# Side-chain swaps in a minibinder against a CBS domain-containing protein

The target is a CBS domain-containing protein from unclassified Candidatus Tectomicrobia.

Target sequence: MLVGEACRSFTPQTETASLDSSIEELVEAVARDRGTRYLHIVDKDGRLLGIVGVRELMRVMGSQHINRNIRVALAYARAQTARDIMQQPVSVRVDETVEKALEVAVKSWLEDLPVTDAEGRVVGYLDCFEIMKNLSK

Starting binder: MSRRERRRRRLRREFLEILREYMEDLDDFYEVIKRSDDPFLVRIADRLYEKAMRSLYDSIEEVERRLR

Here is the predicted structure of the unmutated complex.
């Protein structure tokens, strides 16, 4: 099975963000939509710069003294934007195999992988379910 | 069992360890957030935690089943 066949399509308005997106904006975006677990951080051309998932968000929310306001808690953690908390931009292409994608994820200690075209533009993502479901044959 | 099959089993076990570590991190962060006296913060954390943990747990069970 190819990555392009197994990956999830995404909606840019709800599944991408910029380097300068505030952590509050990221938290609200992920929390609002039941389907959205990860945001792809992209440049103006749609090229992948990083990813922000639930672990990155909860780490910031719990990294220091939690107080009654999420904005104040995030300021105390000194992280302000996606740039400050995002994971490295490791990805796989649509024409690679899901087995290769697992090798990349294991080597990079990542639980999810952005999927790109040949130019590095984000076209989808593989979550841990898709990787594991397609390993056995 | 072939060399290819042994390598695949090793990779699956390593990936399970990554998933378990992710879940442990979420549990730790969630416990800290739940000690907050902020119902809004806790409500957001509940949503994030539930989303991630359901998916991870199902994945771990599936991989463990296939390793047998």

All target–binder structures here are computer models, and every binding outcome is predicted from them rather than measured.

## p.Arg7Gln + p.Leu26Trp

On the binder's first helix, Arg7 grazes target Glu103, and Leu26 rests against target Val54 and Arg55. Relative to the parent (the best design so far), predicted binding is far worse. The mutant cannot be placed reliably, so its contacts explain nothing. The bulky tryptophan may not fit, but neither swap is isolated.

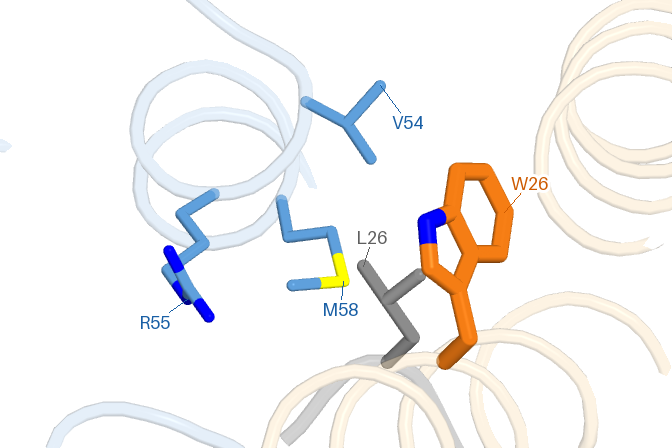
The p.Leu26Trp site with target Val54, Arg55 and Met58; close-ups show the old side chain gray, the new one orange and target residues blue. Throughout, dashed lines are the polar contacts of just the one model drawn; the text goes by what most predictions agree on, which may be fewer bonds.

## p.Arg12Ala + p.Leu26Gln

Binder Arg12, also on the first helix, hydrogen-bonds to the backbone of target Leu135, while Leu26 meets Val54 and Arg55. The modelled hold is neither tighter nor looser, and the parent stays. Ala12 only brushes target Met132, and Gln26 lies against Met58. Neither original side chain appears essential.

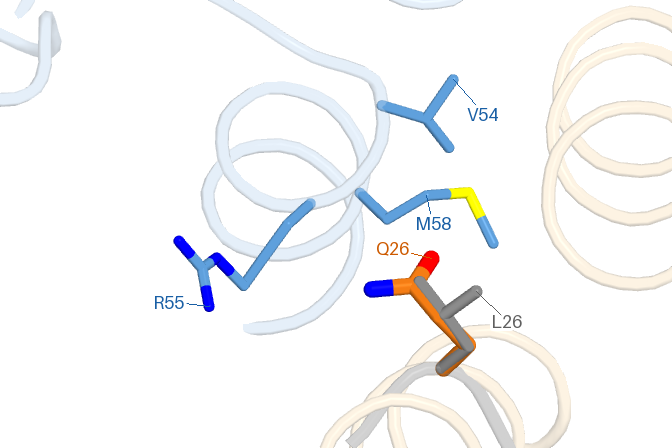
The p.Leu26Gln site with target Val54, Arg55 and Met58.

## p.Glu21Tyr + p.Arg47Lys

Binder Glu21 skims target Trp109, and Arg47, on the second helix, skims Ala31. The pair impairs predicted binding and is dropped. Tyr21 settles against Trp109, and Lys47 makes slight contact with target Ala31 and Asp33. These contacts do not explain the decline.

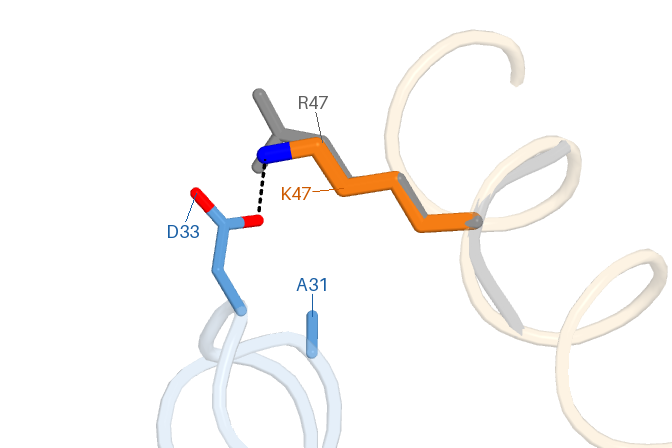
The p.Arg47Lys site with target Ala31 and Asp33.

## p.Tyr22Arg + p.Phe29Asn

On the binder's first helix, Tyr22 lies against target Arg55 and Glu111 and hydrogen-bonds to the Arg55 backbone. Phe29 covers Arg55, Met58 and Arg59. The mutant is predicted to bind better and becomes the parent.

Arg22 forms a salt bridge with target Glu111 and a hydrogen bond to the Trp109 backbone. Asn29 keeps Met58 and Arg59 and hydrogen-bonds to target Asn67, while binder Asp25 gains a salt bridge with Arg59. These polar pairings may outweigh the repulsion between Arg22 and nearby Arg55, though the swaps share the credit.

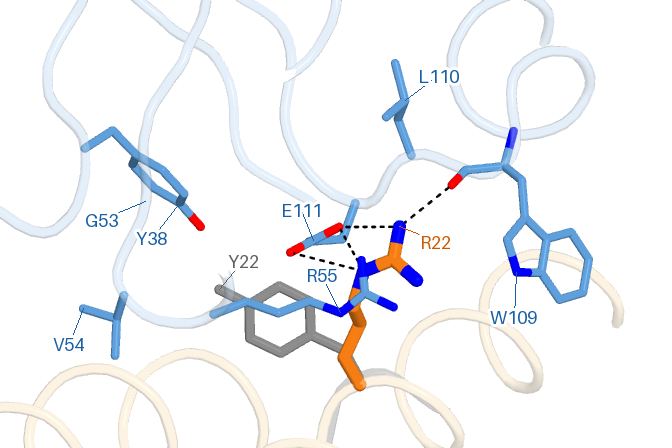
The p.Tyr22Arg site with target Arg55, Trp109 and Glu111.

## p.Glu5Arg

Glu5, near the binder's N terminus, has no lasting contact with the target. Reversing its charge leaves the computed hold essentially unchanged, and the swap is not kept. Arg5 finds no steady partner either, which probably explains the indifference.

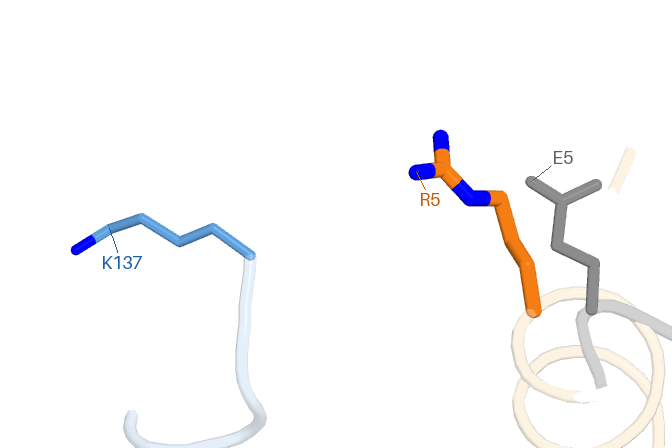
The p.Glu5Arg site with target Lys137.

## p.Ser59Met

Ser59, on the binder's second helix, sits against target Cys128. The swap does not move predicted binding, so serine stays. Met59 reaches both Cys128 and Phe129, but binder Leu19 loses Cys128 and Phe15 loses Ala105. Gains and losses may cancel.

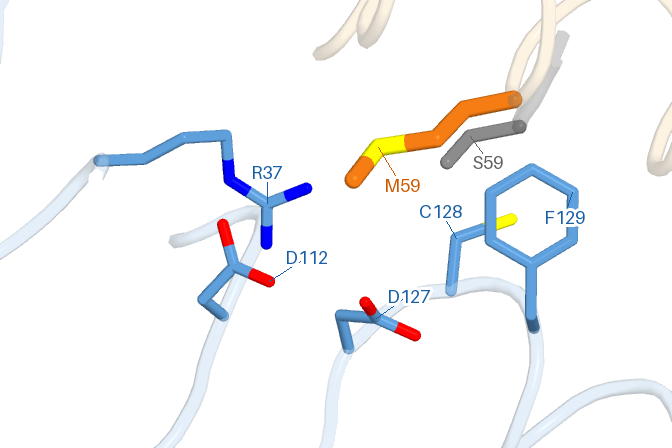
The p.Ser59Met site with target Cys128 and Phe129.

## p.Phe15Met

Phe15, on the binder's first helix, occupies a largely hydrophobic patch of target Leu102, Ala105, Val106, Glu111, Cys128, Ile131 and Met132. The mutant outperforms the parent in predicted binding and replaces it. Met15 gives up Ala105 and Ile131 but keeps the rest, and binder Arg66 gains Met132. The gain belongs to this swap alone, perhaps because a flexible chain fits the patch more comfortably than a rigid ring.

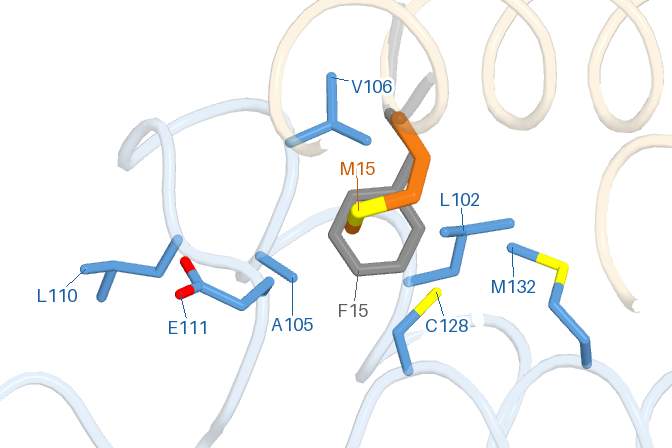
The p.Phe15Met site with target Leu102, Val106, Glu111, Cys128 and Met132.

## p.Arg7His + p.Ile18Gly

In this parent, binder Arg7 forms a salt bridge with target Glu103, and first-helix Ile18 leans on Trp109. The modelled hold loosens, and both swaps are discarded. His7 and Gly18 retain only glancing contact with those partners, and the bridge from binder Arg22 to Glu111 disappears. Lost charge pairing, lost hydrophobic cover and glycine's low helix propensity could all contribute.

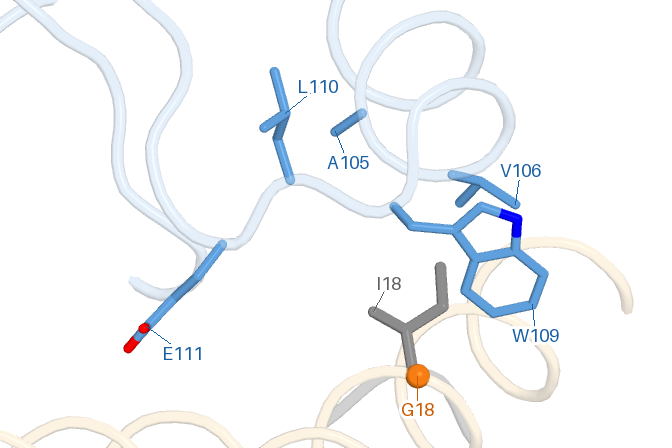
The p.Ile18Gly site with target Val106, Trp109 and Glu111.

## p.Ala45Leu + p.Leu48Ile

On the binder's second helix, Ala45 lightly contacts target Met58 and Met61, while Leu48 nestles among Val30, Ala31, Val54 and Met58. The swaps weaken predicted binding, and the parent stands. Leu45 now meets Met58, Ile48 loses it, and binder Asp25 loses its bridge to Arg59. Extra bulk at 45 or β-branching at 48 may disturb a close fit.

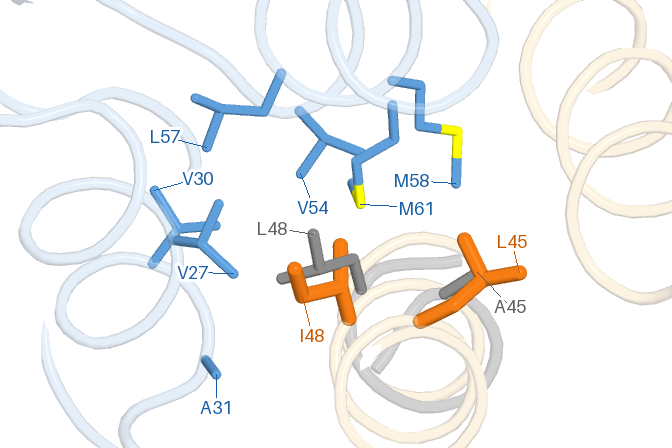
The p.Ala45Leu + p.Leu48Ile sites with target Val30, Ala31, Val54, Met58 and Met61.

## p.Arg12Tyr + p.Asp25Glu

Binder Arg12 now contacts target Met132 and Lys137 and hydrogen-bonds to the Ser136 backbone. First-helix Asp25 lies against Arg55 and pairs with Arg59. Predicted binding is better than the parent's, and both swaps are carried forward.

Tyr12 lies on target Leu102, Met132 and Leu135, Glu25 preserves the aspartate's contacts, and binder Arg66 gains a hydrogen bond to the Leu135 backbone. An aromatic ring plausibly suits this nonpolar surface, adding cover that neither arginine nor alanine supplies. A contribution from Glu25 cannot be excluded.

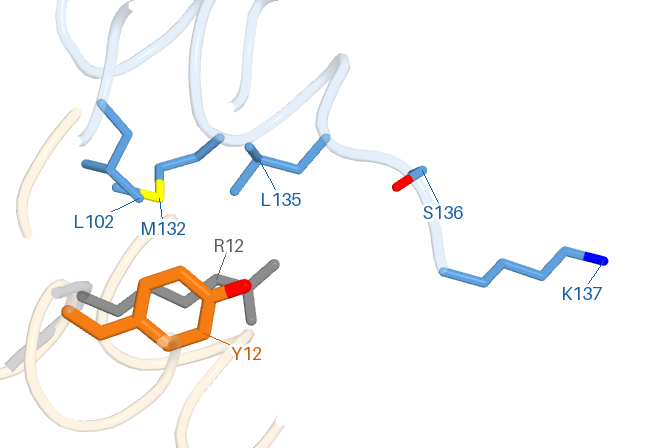
The p.Arg12Tyr site with target Leu102, Met132 and Leu135.

## p.Ser55Lys + p.Asp58Ile

On the binder's second helix, Ser55 hydrogen-bonds to target Arg37, and Asp58 abuts Phe129. The computed hold stays about the same, as does the choice of parent. Lys55 forms salt bridges with target Asp127 and Glu130 but sits near the positive charges of target Arg8 and Arg37, so attraction and repulsion may balance. Ile58 keeps the Phe129 contact.

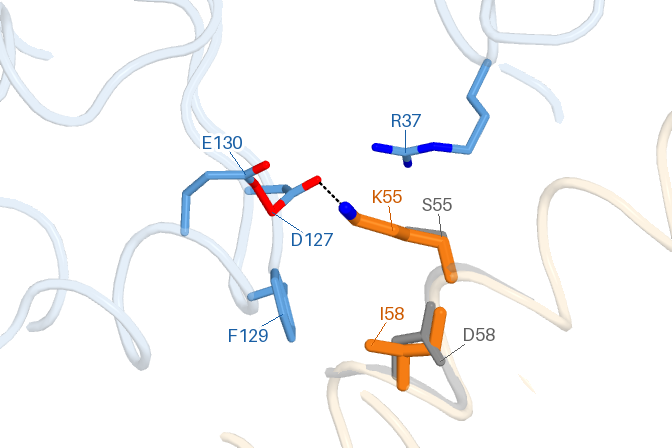
The p.Ser55Lys + p.Asp58Ile sites with target Arg37, Asp127, Phe129 and Glu130.

## p.Ile18Gly + p.Arg66Gln

Binder Ile18 rests on target Trp109, and Arg66, near the C terminus, hydrogen-bonds to the backbones of Met132 and Leu135. This combination reduces predicted binding and is set aside. Gly18 again all but loses Trp109. Gln66 keeps contact with Met132 and hydrogen-bonds to Ser136, while binder Arg8 loses its bridge to Glu99. Glycine at 18 is common to two weaker mutants, which makes it a suspect, although it is never tested alone.

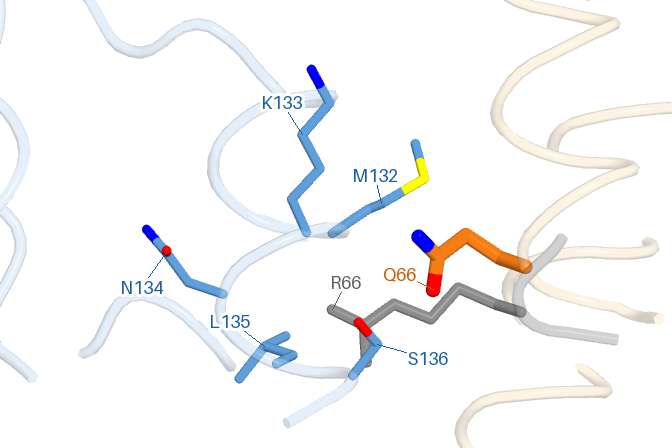
The p.Arg66Gln site with target Met132, Leu135 and Ser136.

## p.Leu11Val + p.Ala45Met

Leu11, on the binder's first helix, contacts target Leu102 and Val106, and Ala45 sits at the edge of Met58 and Met61. The mutant falls far below the parent in predicted binding and is dropped. Val11 keeps the same partners and Met45 presses on both methionines, but binder Arg7 and Arg8 lose their bridges to Glu103 and Glu99. Crowding at 45, as suspected with leucine, or the shorter reach of valine may shift the binder.

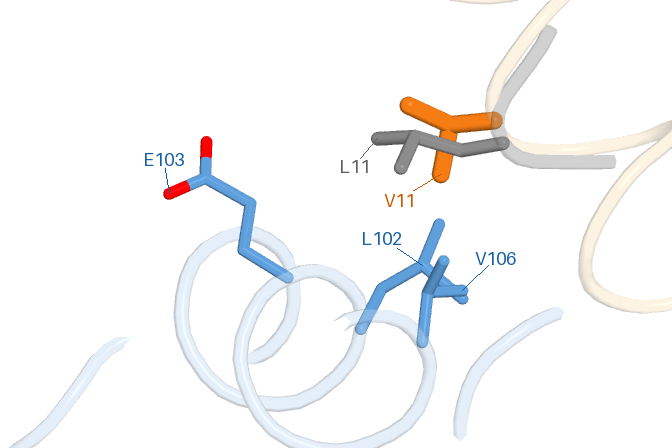
The p.Leu11Val site with target Leu102, Glu103 and Val106.

## p.Ile33Tyr + p.Val63Leu

Ile33, late in the binder's first helix, fits against target Met58, Met61 and Gly62, and second-helix Val63 meets Met132. The modelled hold is much looser, so the parent remains. Tyr33 keeps both methionines and hydrogen-bonds to the Gly62 backbone, Leu63 keeps Met132, and binder Val32 loses Gly62. Either larger side chain may crowd its site, but the contacts hardly account for so large a drop.

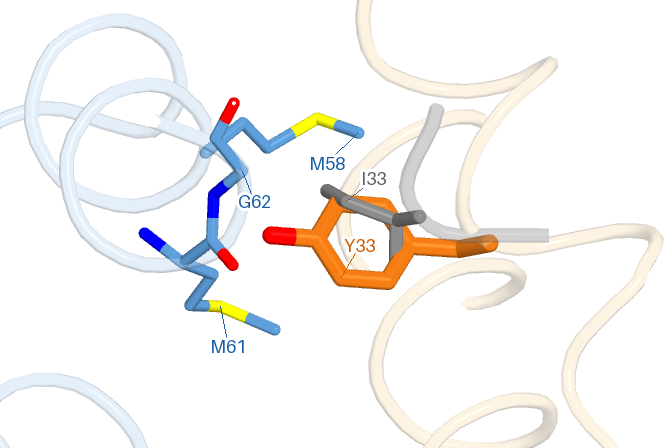
The p.Ile33Tyr site with target Met58, Met61 and Gly62.

## p.Arg8Ser + p.Glu21Val

Binder Arg8 forms a salt bridge with target Glu99 and hydrogen-bonds to Ser136, while Glu21 hydrogen-bonds to Trp109. The swaps make little difference to predicted binding and are not adopted. Ser8 has no stable partner, Val21 lies against Trp109, and binder Arg66 picks up the Ser136 backbone. The Arg8 contacts seem dispensable, or else are compensated.

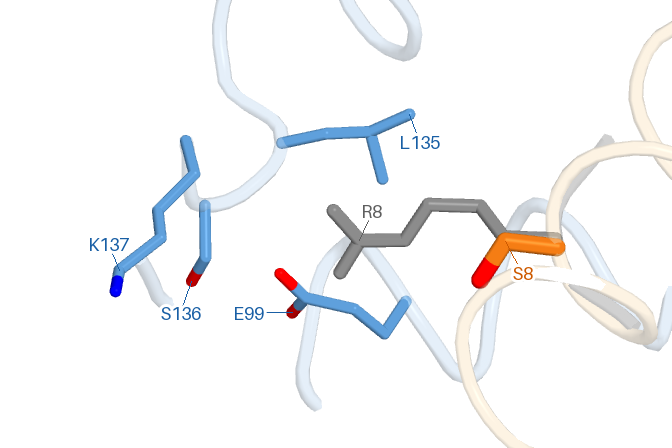
The p.Arg8Ser site with target Glu99 and Ser136.

## p.Asp28Gly + p.Arg66Lys

Binder Asp28, on the first helix, makes no persistent target contact, and Arg66 bonds to the Met132 and Leu135 backbones. Predicted binding is equivalent to that of the parent, which is retained. Gly28 likewise has no partner, and Lys66 keeps the Met132 bond but loses Leu135. Lysine seems an adequate substitute, and glycine appears tolerable at this non-contacting position.

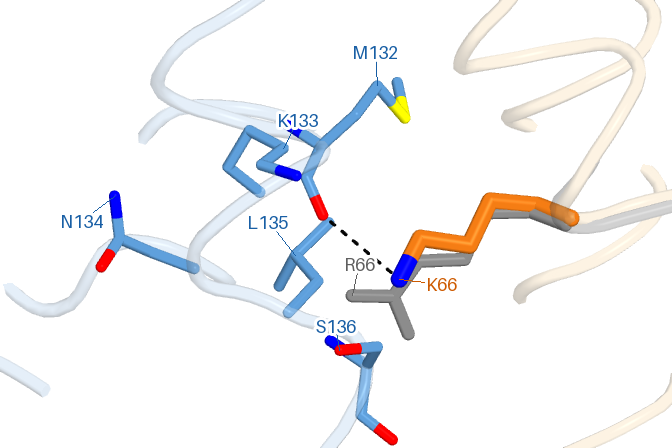
The p.Arg66Lys site with target Met132 and Leu135.

## The resulting design and the target's preferences

The best design carries p.Arg12Tyr + p.Phe15Met + p.Tyr22Arg + p.Asp25Glu + p.Phe29Asn. It is predicted to bind far better than the starting binder, with a confidently modelled interface.

Final binder: MSRRERRRRRLYREMLEILRERMEELDDNYEVIKRSDDPFLVRIADRLYEKAMRSLYDSIEEVERRLR

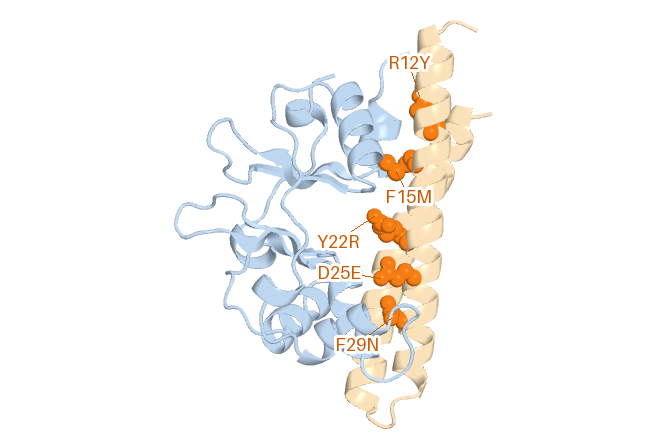
The whole final complex, with the target pale blue, the binder pale orange and side chains that differ from the start as orange spheres.

The predictions favor well-fitted hydrophobic side chains on two target surfaces. Binder Leu11, Tyr12 and a flexible Met15 cover the patch around Leu102, Val106, Cys128 and Met132, flanked by Ile18 on Trp109 and Val63 on Met132. Binder Ile33, Ile44 and Leu48 cover the surface around Val30, Val54, Met58 and Met61, with a small alanine at 45.

Between these surfaces, the models favor complementary charges: binder Arg22 for target Glu111, and an acid at 25 for Arg59, with polar Asn29 nearby. Binder Arg7 pairs with Glu103, while Lys51 and a basic residue at 66 bond to the target backbone. Binder positions 5, 8, 28, 55, 58 and 59 tolerate the swaps tried.

The predictions argue against glycine at 18, removing the charge at 7, β-branching at 11 or 48, and added bulk at 26, 33, 45 or 63, although each warning comes from paired swaps. Fit appears to matter more than the amount of contact.